# Reading a helical binder on ribosome-binding factor A

The surface at stake is a patch of ribosome-binding factor A where helices, strands and loops meet. It mixes acidic and basic side chains with exposed greasy and aromatic ones. A 67-residue minibinder covers it with two helices. All structures and binding changes here are computed: a structure prediction model judges each variant's interface, and nothing has been measured.

Target, ribosome-binding factor A: MLTNKYSFKRSDRIADLIFREISNLVQTQVKDPRLENTVITKVEMSDNMKIAKIFYRNLITSSDQADLEKGFKKASGFLRSSLARNLSLKRVPSLIFIYDELNIYD

Starting binder: DEIERELRRLEIIINNIINVMIKVARELAASPSDSAEAKEYIKQLKYTRKILIKVMKKYIKVLKKLQ

Predicted structure:
Amino acid sequence: MLTNKYSFKRSDRIADLIFREISNLVQTQVKDPRLENTVITKVEMSDNMKIAKIFYRNLITSSDQADLEKGFKKASGFLRSSLARNLSLKRVPSLIFIYDELNIYD
Amino acid sequence: DEIERELRRLEIIINNIINVMIKVARELAASPSDSAEAKEYIKQLKYTRKILIKVMKKYIKVLKKLQ
């Protein structure tokens, strides 16, 4: 248990760094109209830190979930490359984009 | 600590939502009155408001943990 303490703190810190950068990139750099009115809501790292789960939500009612998925798939390479350039990470994780049902559990 | 990280994450989300709302509000202001464009921007703002309220409720709940 104690041997994983630094691992949990590092994964939380990496998730926070990725969250901040992805949020900024989607708002300022991604020009795909399908993603124009989306927000990133959460980033979670996998246990081995090789995968970053990027949770997102549409902010308009007209967004088609299939179009959102295609938009993030198309943007994924740009976003991952931008993370590599902009963050001092030893390894840049693979990105998985997940629709956030958002507060349904609230 | 974890509470403060959660508050900072929620603050970033709130700011991102507000930035989108400001952008849509500016587009609404530039749209012709009673146009289909204006109606769509109003619909977007109402939906985004619902999301903002949900996030704000969570933010307040987490803030109460500091009391």
């Amino acid at each position: 248990m104690l041997t994983n303490k630094y691992s949990f703190k590092r994964s939380d810190r990496i998730a926070d760094l990725i969250f901040r950068e992805i949020s900024n990139l989607v708002q300022t750099q991604v020009k795909d109209p399908r993603l124009e009115n989306t927000v990133i809501t959460k980033v979670e790292m996998s246990d081995n830190m090789k995968i970053a789960k990027i949770f997102y939500r549409n902010l308009i009612t007209s967004s088609d979930q299939a179009d959102l998925e295609k938009g993030f798939k198309k943007a994924s390479g740009f976003l991952r490359s931008s993370l590599a350039r902009n963050l001092s990470l030893k390894r840049v994780p693979s990105l998985i984009f997940i629709y956030d049902e958002l507060n349904i559990y609230d | 600590d974890e509470i403060e990280r959660e508050l900072r994450r929620l603050e970033i989300i709130i700011n991102n939502i507000i930035n989108v709302m400001i952008k849509v509000a500016r587009e609404l202001a530039a749209s012709p009155s009673d146009s289909a464009e204006a109606k769509e921007y109003i619909k977007q703002l109402k939906y985004t408001r619902k999301i903002l309220i949900k996030v704000m409720k969570k933010y307040i709940k987490v803030l109460k943990k500091l009391q």

In the starting model, helix 1 of the binder runs R5, R9, I13, N16, V20 and K23 along target residues from D12 to L59. Helix 2 sets Q44, Y47, T48 and I51 against target L59, I60 and T61. Each step below changes the parent, meaning the best design so far.

## Y13 and T16

Problem: Are I to Y at position 13 and N to T at position 16, both on helix 1, tolerated without loss of affinity?

Solution: No, a large loss of affinity is predicted, and the parent stays. I13 packs on target F19 and T41; Y13 drops F19 and touches V39, T41 and Y105. T16 keeps N16's contacts with Q27 and V39, and R8 even gains a salt bridge with D16. Tyrosine's bulk may fit poorly here, but the contacts don't settle it.

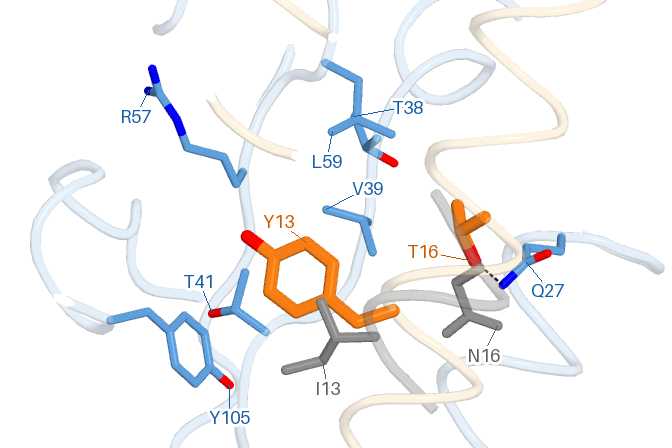
I to Y at position 13 and N to T at position 16, old side chains gray and new ones orange, near target F19's neighbors V39, T41 and Y105 in blue. Throughout, dashed lines are the polar contacts of just the one model drawn; a bond that most other predictions lack is treated as absent in the text.

## E44 and A47

Problem: Is the variant with Q to E at position 44 and Y to A at position 47 a poorer binder than the parent?

Solution: Yes, it is predicted to be poorer, so neither mutation is kept. On helix 2, Y47 hydrogen-bonds to target R57 and packs on L59, I60 and T61. A47 has no steady contact, probably because alanine is too small to reach. E44 still packs on I60, as Q44 does.

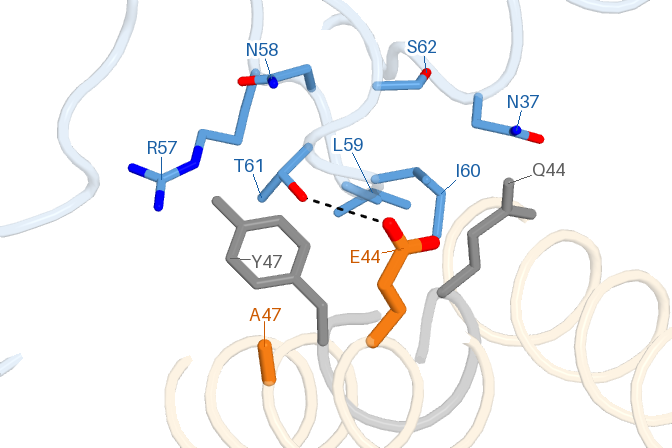
Q to E at position 44 and Y to A at position 47, near target R57, L59, I60 and T61.

## F44 and K48

Problem: Can you tell whether Q to F at position 44 and T to K at position 48 damage the interface?

Solution: Yes, binding likely suffers badly, and the parent is unchanged. Q44 packs on target I60, and T48 hydrogen-bonds to the backbone of L59. With both mutations the model no longer settles on a trustworthy placement, so there are no new contacts to read and no clear reason to give.

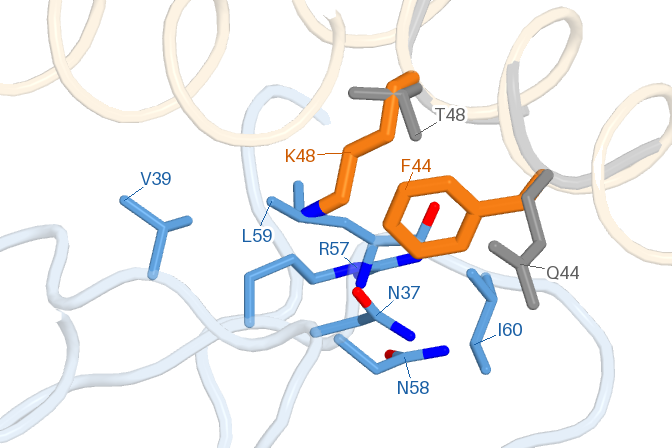
Q to F at position 44 and T to K at position 48, laid onto the earlier design's pose near target L59 and I60.

## E48 and L60

Problem: Are T to E at position 48 and I to L at position 60 of the binder tolerated without loss of affinity?

Solution: No, some affinity is predicted to be lost, and the parent carries on. E48 packs on target L59 but gives up T48's hydrogen bond to that residue's backbone. A charged side chain against leucine is a plausible mismatch. The binder's own residue 60 has no steady target contact before or after.

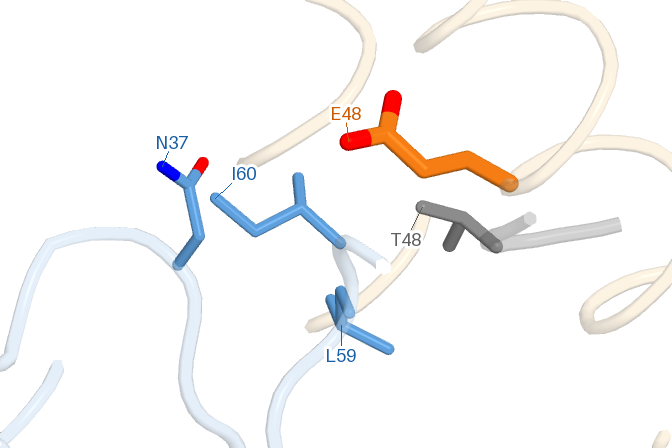
T to E at position 48, near target N37, L59 and I60.

## V12, E47 and Y58

Problem: Is the variant with I to V at position 12, Y to E at position 47 and K to Y at position 58 a poorer binder than the parent?

Solution: No, it is predicted to be a much better one, and all three mutations enter the parent. V12 still packs on target F19. E47 trades Y47's contacts for hydrogen bonds to T61, side chain and backbone. K58 touched nothing steadily; Y58 packs on I104 and Y105, a sensible aromatic match. R5 also gains a salt bridge with D16, and R9 packs on K42, while T48 loses its hydrogen bond. The step cannot say which mutation matters most.

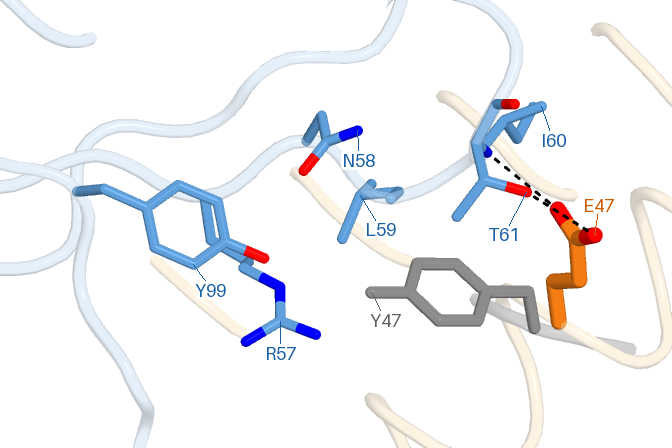
Y to E at position 47, near target R57, L59, I60 and T61.

## S5, R54 and T58

Problem: Can you tell whether R to S at position 5, K to R at position 54 and Y to T at position 58 damage the interface?

Solution: Yes, binding likely suffers badly, and the parent stands. R5 makes salt bridges with target D12 and D16; S5, with no charge, only brushes D16. R54 keeps K54's salt bridge with D106 but not its packing on L102 and Y105. T58 swaps Y58's packing on I104 and Y105 for a faint touch on D106. R9, L10 and E47 lose contacts too.

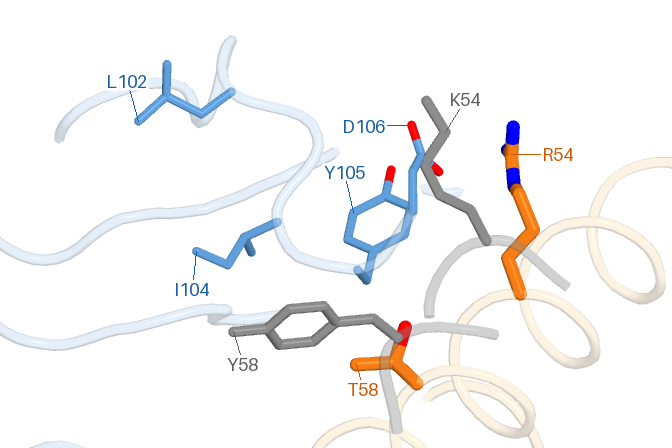
K to R at position 54 and Y to T at position 58, near target L102, I104, Y105 and D106.

## M44, D47 and L55

Problem: Are Q to M at position 44, E to D at position 47 and V to L at position 55 tolerated without loss of affinity?

Solution: No, a loss is predicted, and none is adopted. M44 still packs on target I60, and L55 still packs on Y105, as V55 does. D47 loses E47's hydrogen bonds to T61 and merely grazes L59, likely because aspartate is shorter. R5's contacts with D12 and Y58's with I104 also go, so the blame stays shared.

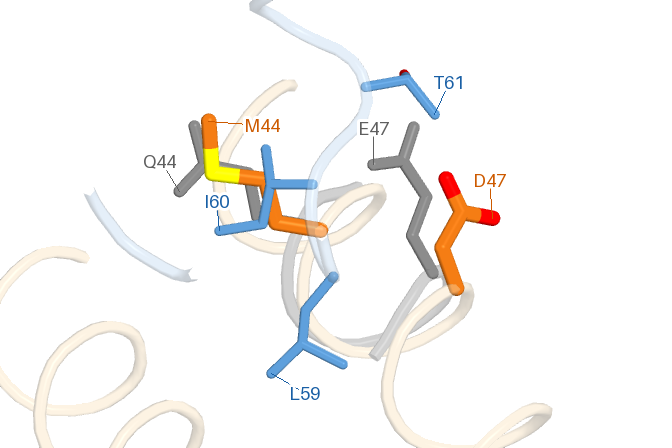
Q to M at position 44 and E to D at position 47, near target L59, I60 and T61.

## V13 and Q16

Problem: Is the variant with I to V at position 13 and N to Q at position 16 a poorer binder than the parent?

Solution: No, a better one is predicted, and both mutations join the parent. V13 packs on target T41 just as I13 does. N16 packs only on Q27, whereas Q16 hydrogen-bonds to S23 and the backbone of I40, and packs on S23, Q27, V39 and I40. Its own backbone bonds to Q27, as does N19. Glutamine's extra length probably helps it reach these polar partners.

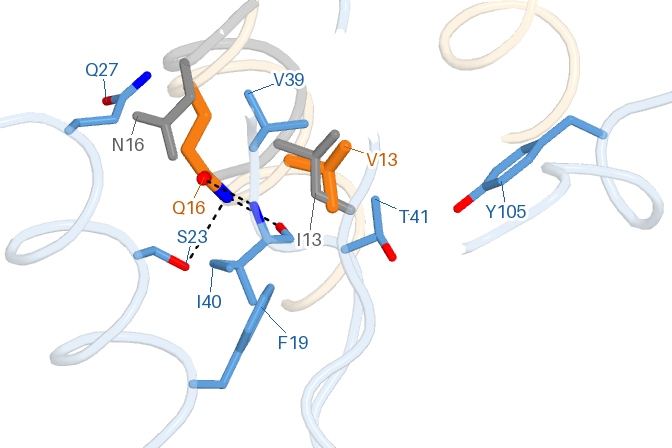
I to V at position 13 and N to Q at position 16, near target S23, Q27, I40 and T41.

## M16, A47 and A54

Problem: Can you tell whether Q to M at position 16, E to A at position 47 and K to A at position 54 damage the interface?

Solution: Yes, binding likely suffers heavily, and the parent remains. M16 packs on target Q27 and V39 but loses Q16's hydrogen bonds, which its side chain is poorly suited to make. A47 loses the bond to T61's backbone. A54 cannot form K54's salt bridge with D106 and hardly meets Y105.

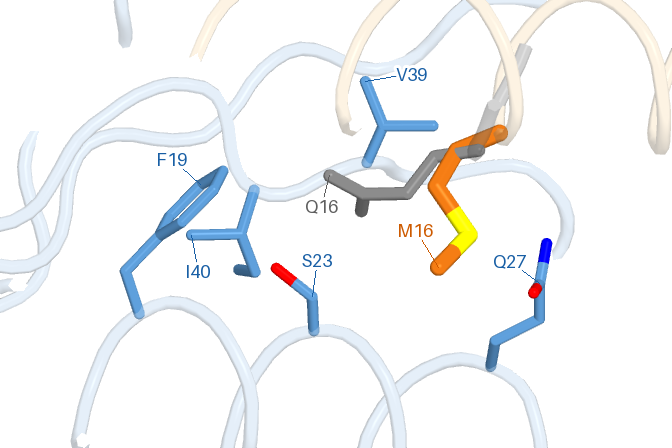
Q to M at position 16, near target S23, Q27, V39 and I40.

## H5, T20 and L44

Problem: Are R to H at position 5, V to T at position 20 and Q to L at position 44 tolerated without loss of affinity?

Solution: No, a large loss is predicted, and the parent is kept. R5 held target D12 and D16, V20 packed on N37 and L59, and Q44 packed on I60. All three replacements lack steady contacts, and I17 and K23 lose theirs. The binder shifts on the target, so no single mutation can be blamed.

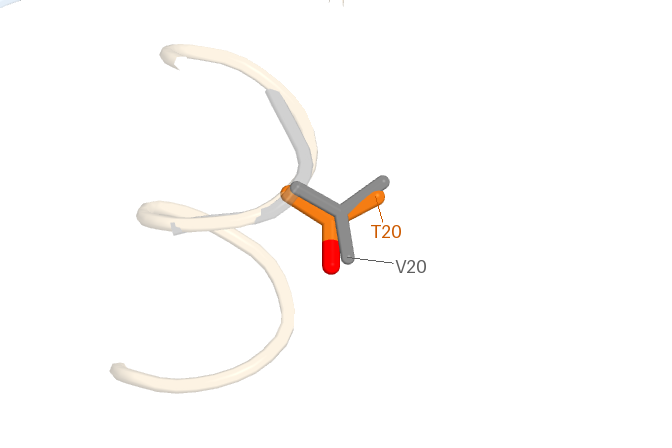
V to T at position 20, the old binder laid onto the new pose, with no target residue close enough to draw.

## L44 and F48

Problem: Is the variant with Q to L at position 44 and T to F at position 48 a poorer binder than the parent?

Solution: Yes, much poorer by prediction, so the parent is unchanged. L44 keeps the packing on target I60. F48 reaches N37, L59 and I60, where T48 packs on L59 alone. Meanwhile K23 loses N37, E47 loses T61 and K54 loses Y105. Phenylalanine's size may disturb its surroundings, though more contact at position 48 clearly isn't enough.

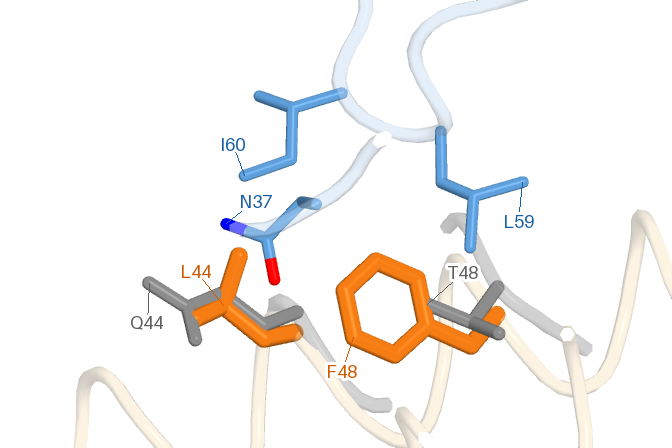
Q to L at position 44 and T to F at position 48, near target N37, L59 and I60.

## R23 and R40

Problem: Can you tell whether K to R at position 23 and E to R at position 40 damage the interface?

Solution: They likely don't; predicted binding holds about level, and the parent is retained. R23 preserves K23's salt bridge with target E36 and hydrogen bond to N37, adding packing and a backbone hydrogen bond at E36. The shared positive charge plausibly explains the easy swap. Position 40 has no steady target contact either way.

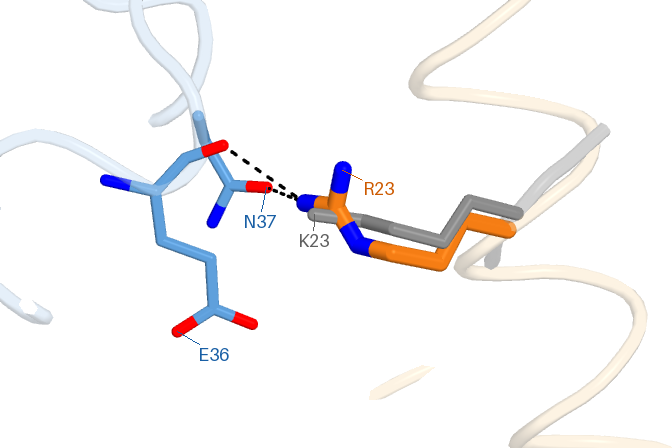
K to R at position 23, near target E36 and N37.

## Q5, E10 and S47

Problem: Are R to Q at position 5, L to E at position 10 and E to S at position 47 tolerated without loss of affinity?

Solution: No, affinity is predicted to drop, and the parent stays in place. Q5 lacks the charge for R5's salt bridges with target D12 and D16 and makes no steady contact. E10 keeps L10's packing on Y105 and adds a hydrogen bond. S47 bonds to the backbone of L59 instead of T61. R9 loses contacts with T41 and K42.

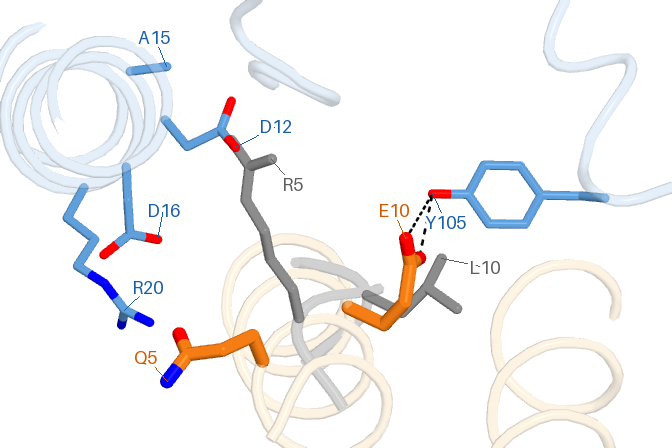
R to Q at position 5 and L to E at position 10, near target D12, D16 and Y105.

## K5, R23 and W58

Problem: Is the variant with R to K at position 5, K to R at position 23 and Y to W at position 58 a poorer binder than the parent?

Solution: No, it is predicted to be equivalent, and the parent is not replaced. K5 keeps the salt bridge with target D12 but loses D16. R23 holds E36 and N37. W58 packs on Y105 without I104. Each swap preserves charge or aromaticity, which may be why binding holds.

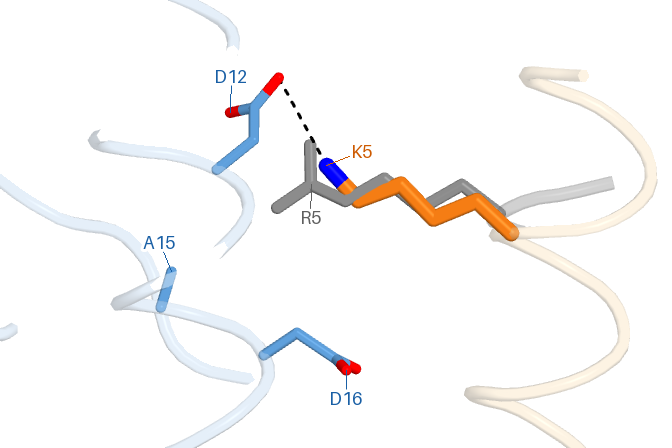
R to K at position 5, near target D12, A15 and D16.

## A9, D10 and Q58

Problem: Can you tell whether R to A at position 9, L to D at position 10 and Y to Q at position 58 damage the interface?

Solution: Yes, binding likely suffers badly, and the parent holds. R9 packs on target F19 and K42 and hydrogen-bonds to Y105 and T41's backbone; A9, much smaller, only skims F19 and R20. D10 loses L10's packing on Y105. Q58 still packs on Y105 but not I104. The binder also shifts, and R5 lets go of D12.

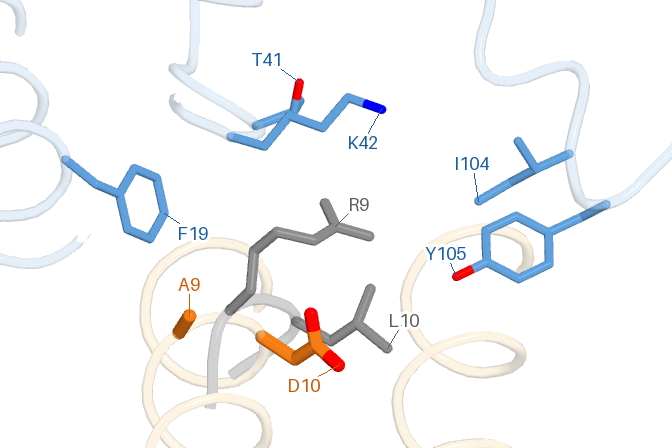
R to A at position 9 and L to D at position 10, near target F19, T41, K42 and Y105.

## R47 and I55

Problem: Are E to R at position 47 and V to I at position 55 tolerated without loss of affinity?

Solution: Yes, predicted affinity is about unchanged, and the parent stays. R47 sits near target R57, a like charge, yet it hydrogen-bonds to L59's backbone and packs on T61, which may compensate for losing E47's bond to T61's backbone. I55 packs on Y105 as V55 does.

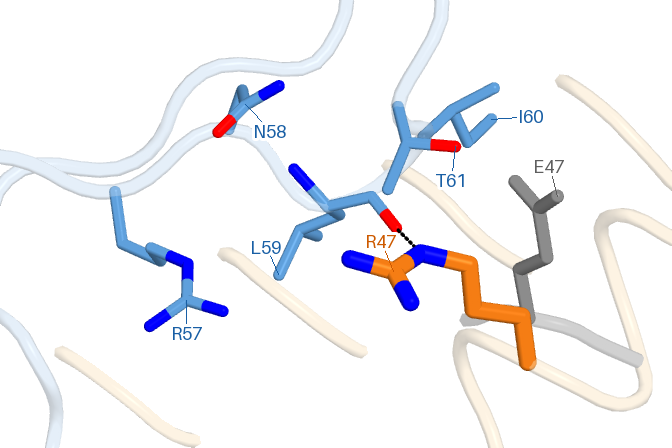
E to R at position 47, near target R57, L59 and T61.

## E20 and W58

Problem: Is the variant with V to E at position 20 and Y to W at position 58 a poorer binder than the parent?

Solution: Yes, far poorer by prediction, and the parent is untouched. V20 packs on target N37 and L59, and Y58 on I104 and Y105; neither replacement keeps a steady contact, and the binder adopts a different pose. W58 held up in an earlier combination, so a charge in V20's greasy spot is the likelier problem, though not a proven one.

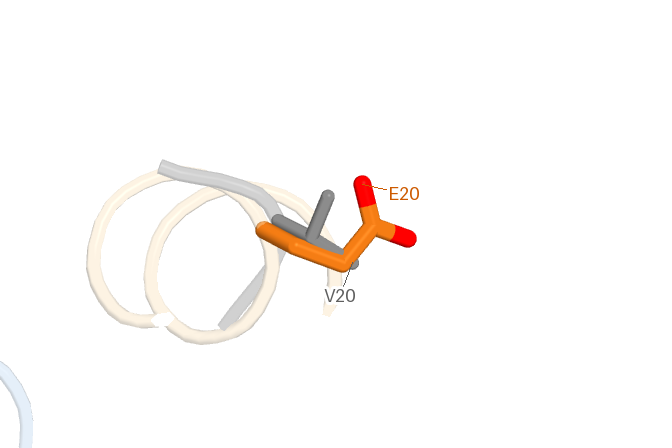
V to E at position 20, the old binder laid onto the new pose, with no target residue close enough to draw.

## The best design

The best design is the parent set by V13 and Q16, which also carries V12, E47 and Y58. It is predicted to bind far better than the start.

Final binder: DEIERELRRLEVVINQIINVMIKVARELAASPSDSAEAKEYIKQLKETRKILIKVMKYYIKVLKKLQ

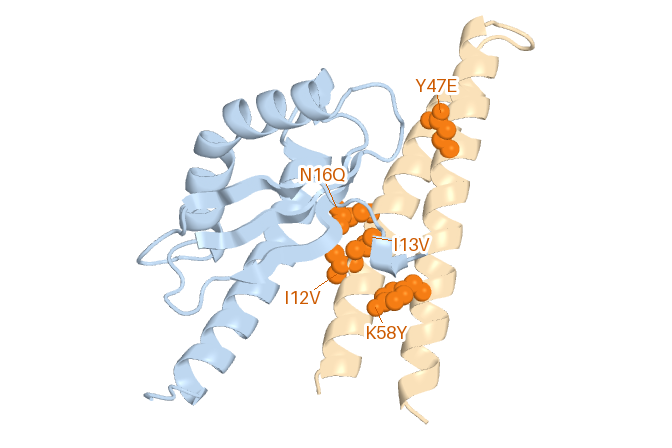
The whole final complex, target pale blue and binder pale orange, with side chains that differ from the start as orange spheres.

## What this target wants from a binder

The predictions favor a positive charge at position 5, facing target D12 and D16: lysine passes, while serine, histidine and glutamine all appear in weaker combinations. Position 23 likewise suits lysine or arginine beside E36. K54 pairs with D106, and losing that charge coincides with a large predicted drop.

Position 16 favors a long polar side chain, glutamine, among S23, Q27 and I40. Position 13 accepts valine or isoleucine, with tyrosine suspect. V20 seems best left greasy against L59. Position 58 favors an aromatic against Y105; tyrosine is the safer choice, since tryptophan's record is mixed.

Position 47 is more forgiving: glutamate and arginine both work, while the shorter alanine, aspartate and serine occur only in losing combinations. At position 48, keep threonine; glutamate, lysine and phenylalanine all come with losses. Q44 has no successful replacement either, but it never changed alone. Most steps bundle mutations, so these are leanings to test, not rules.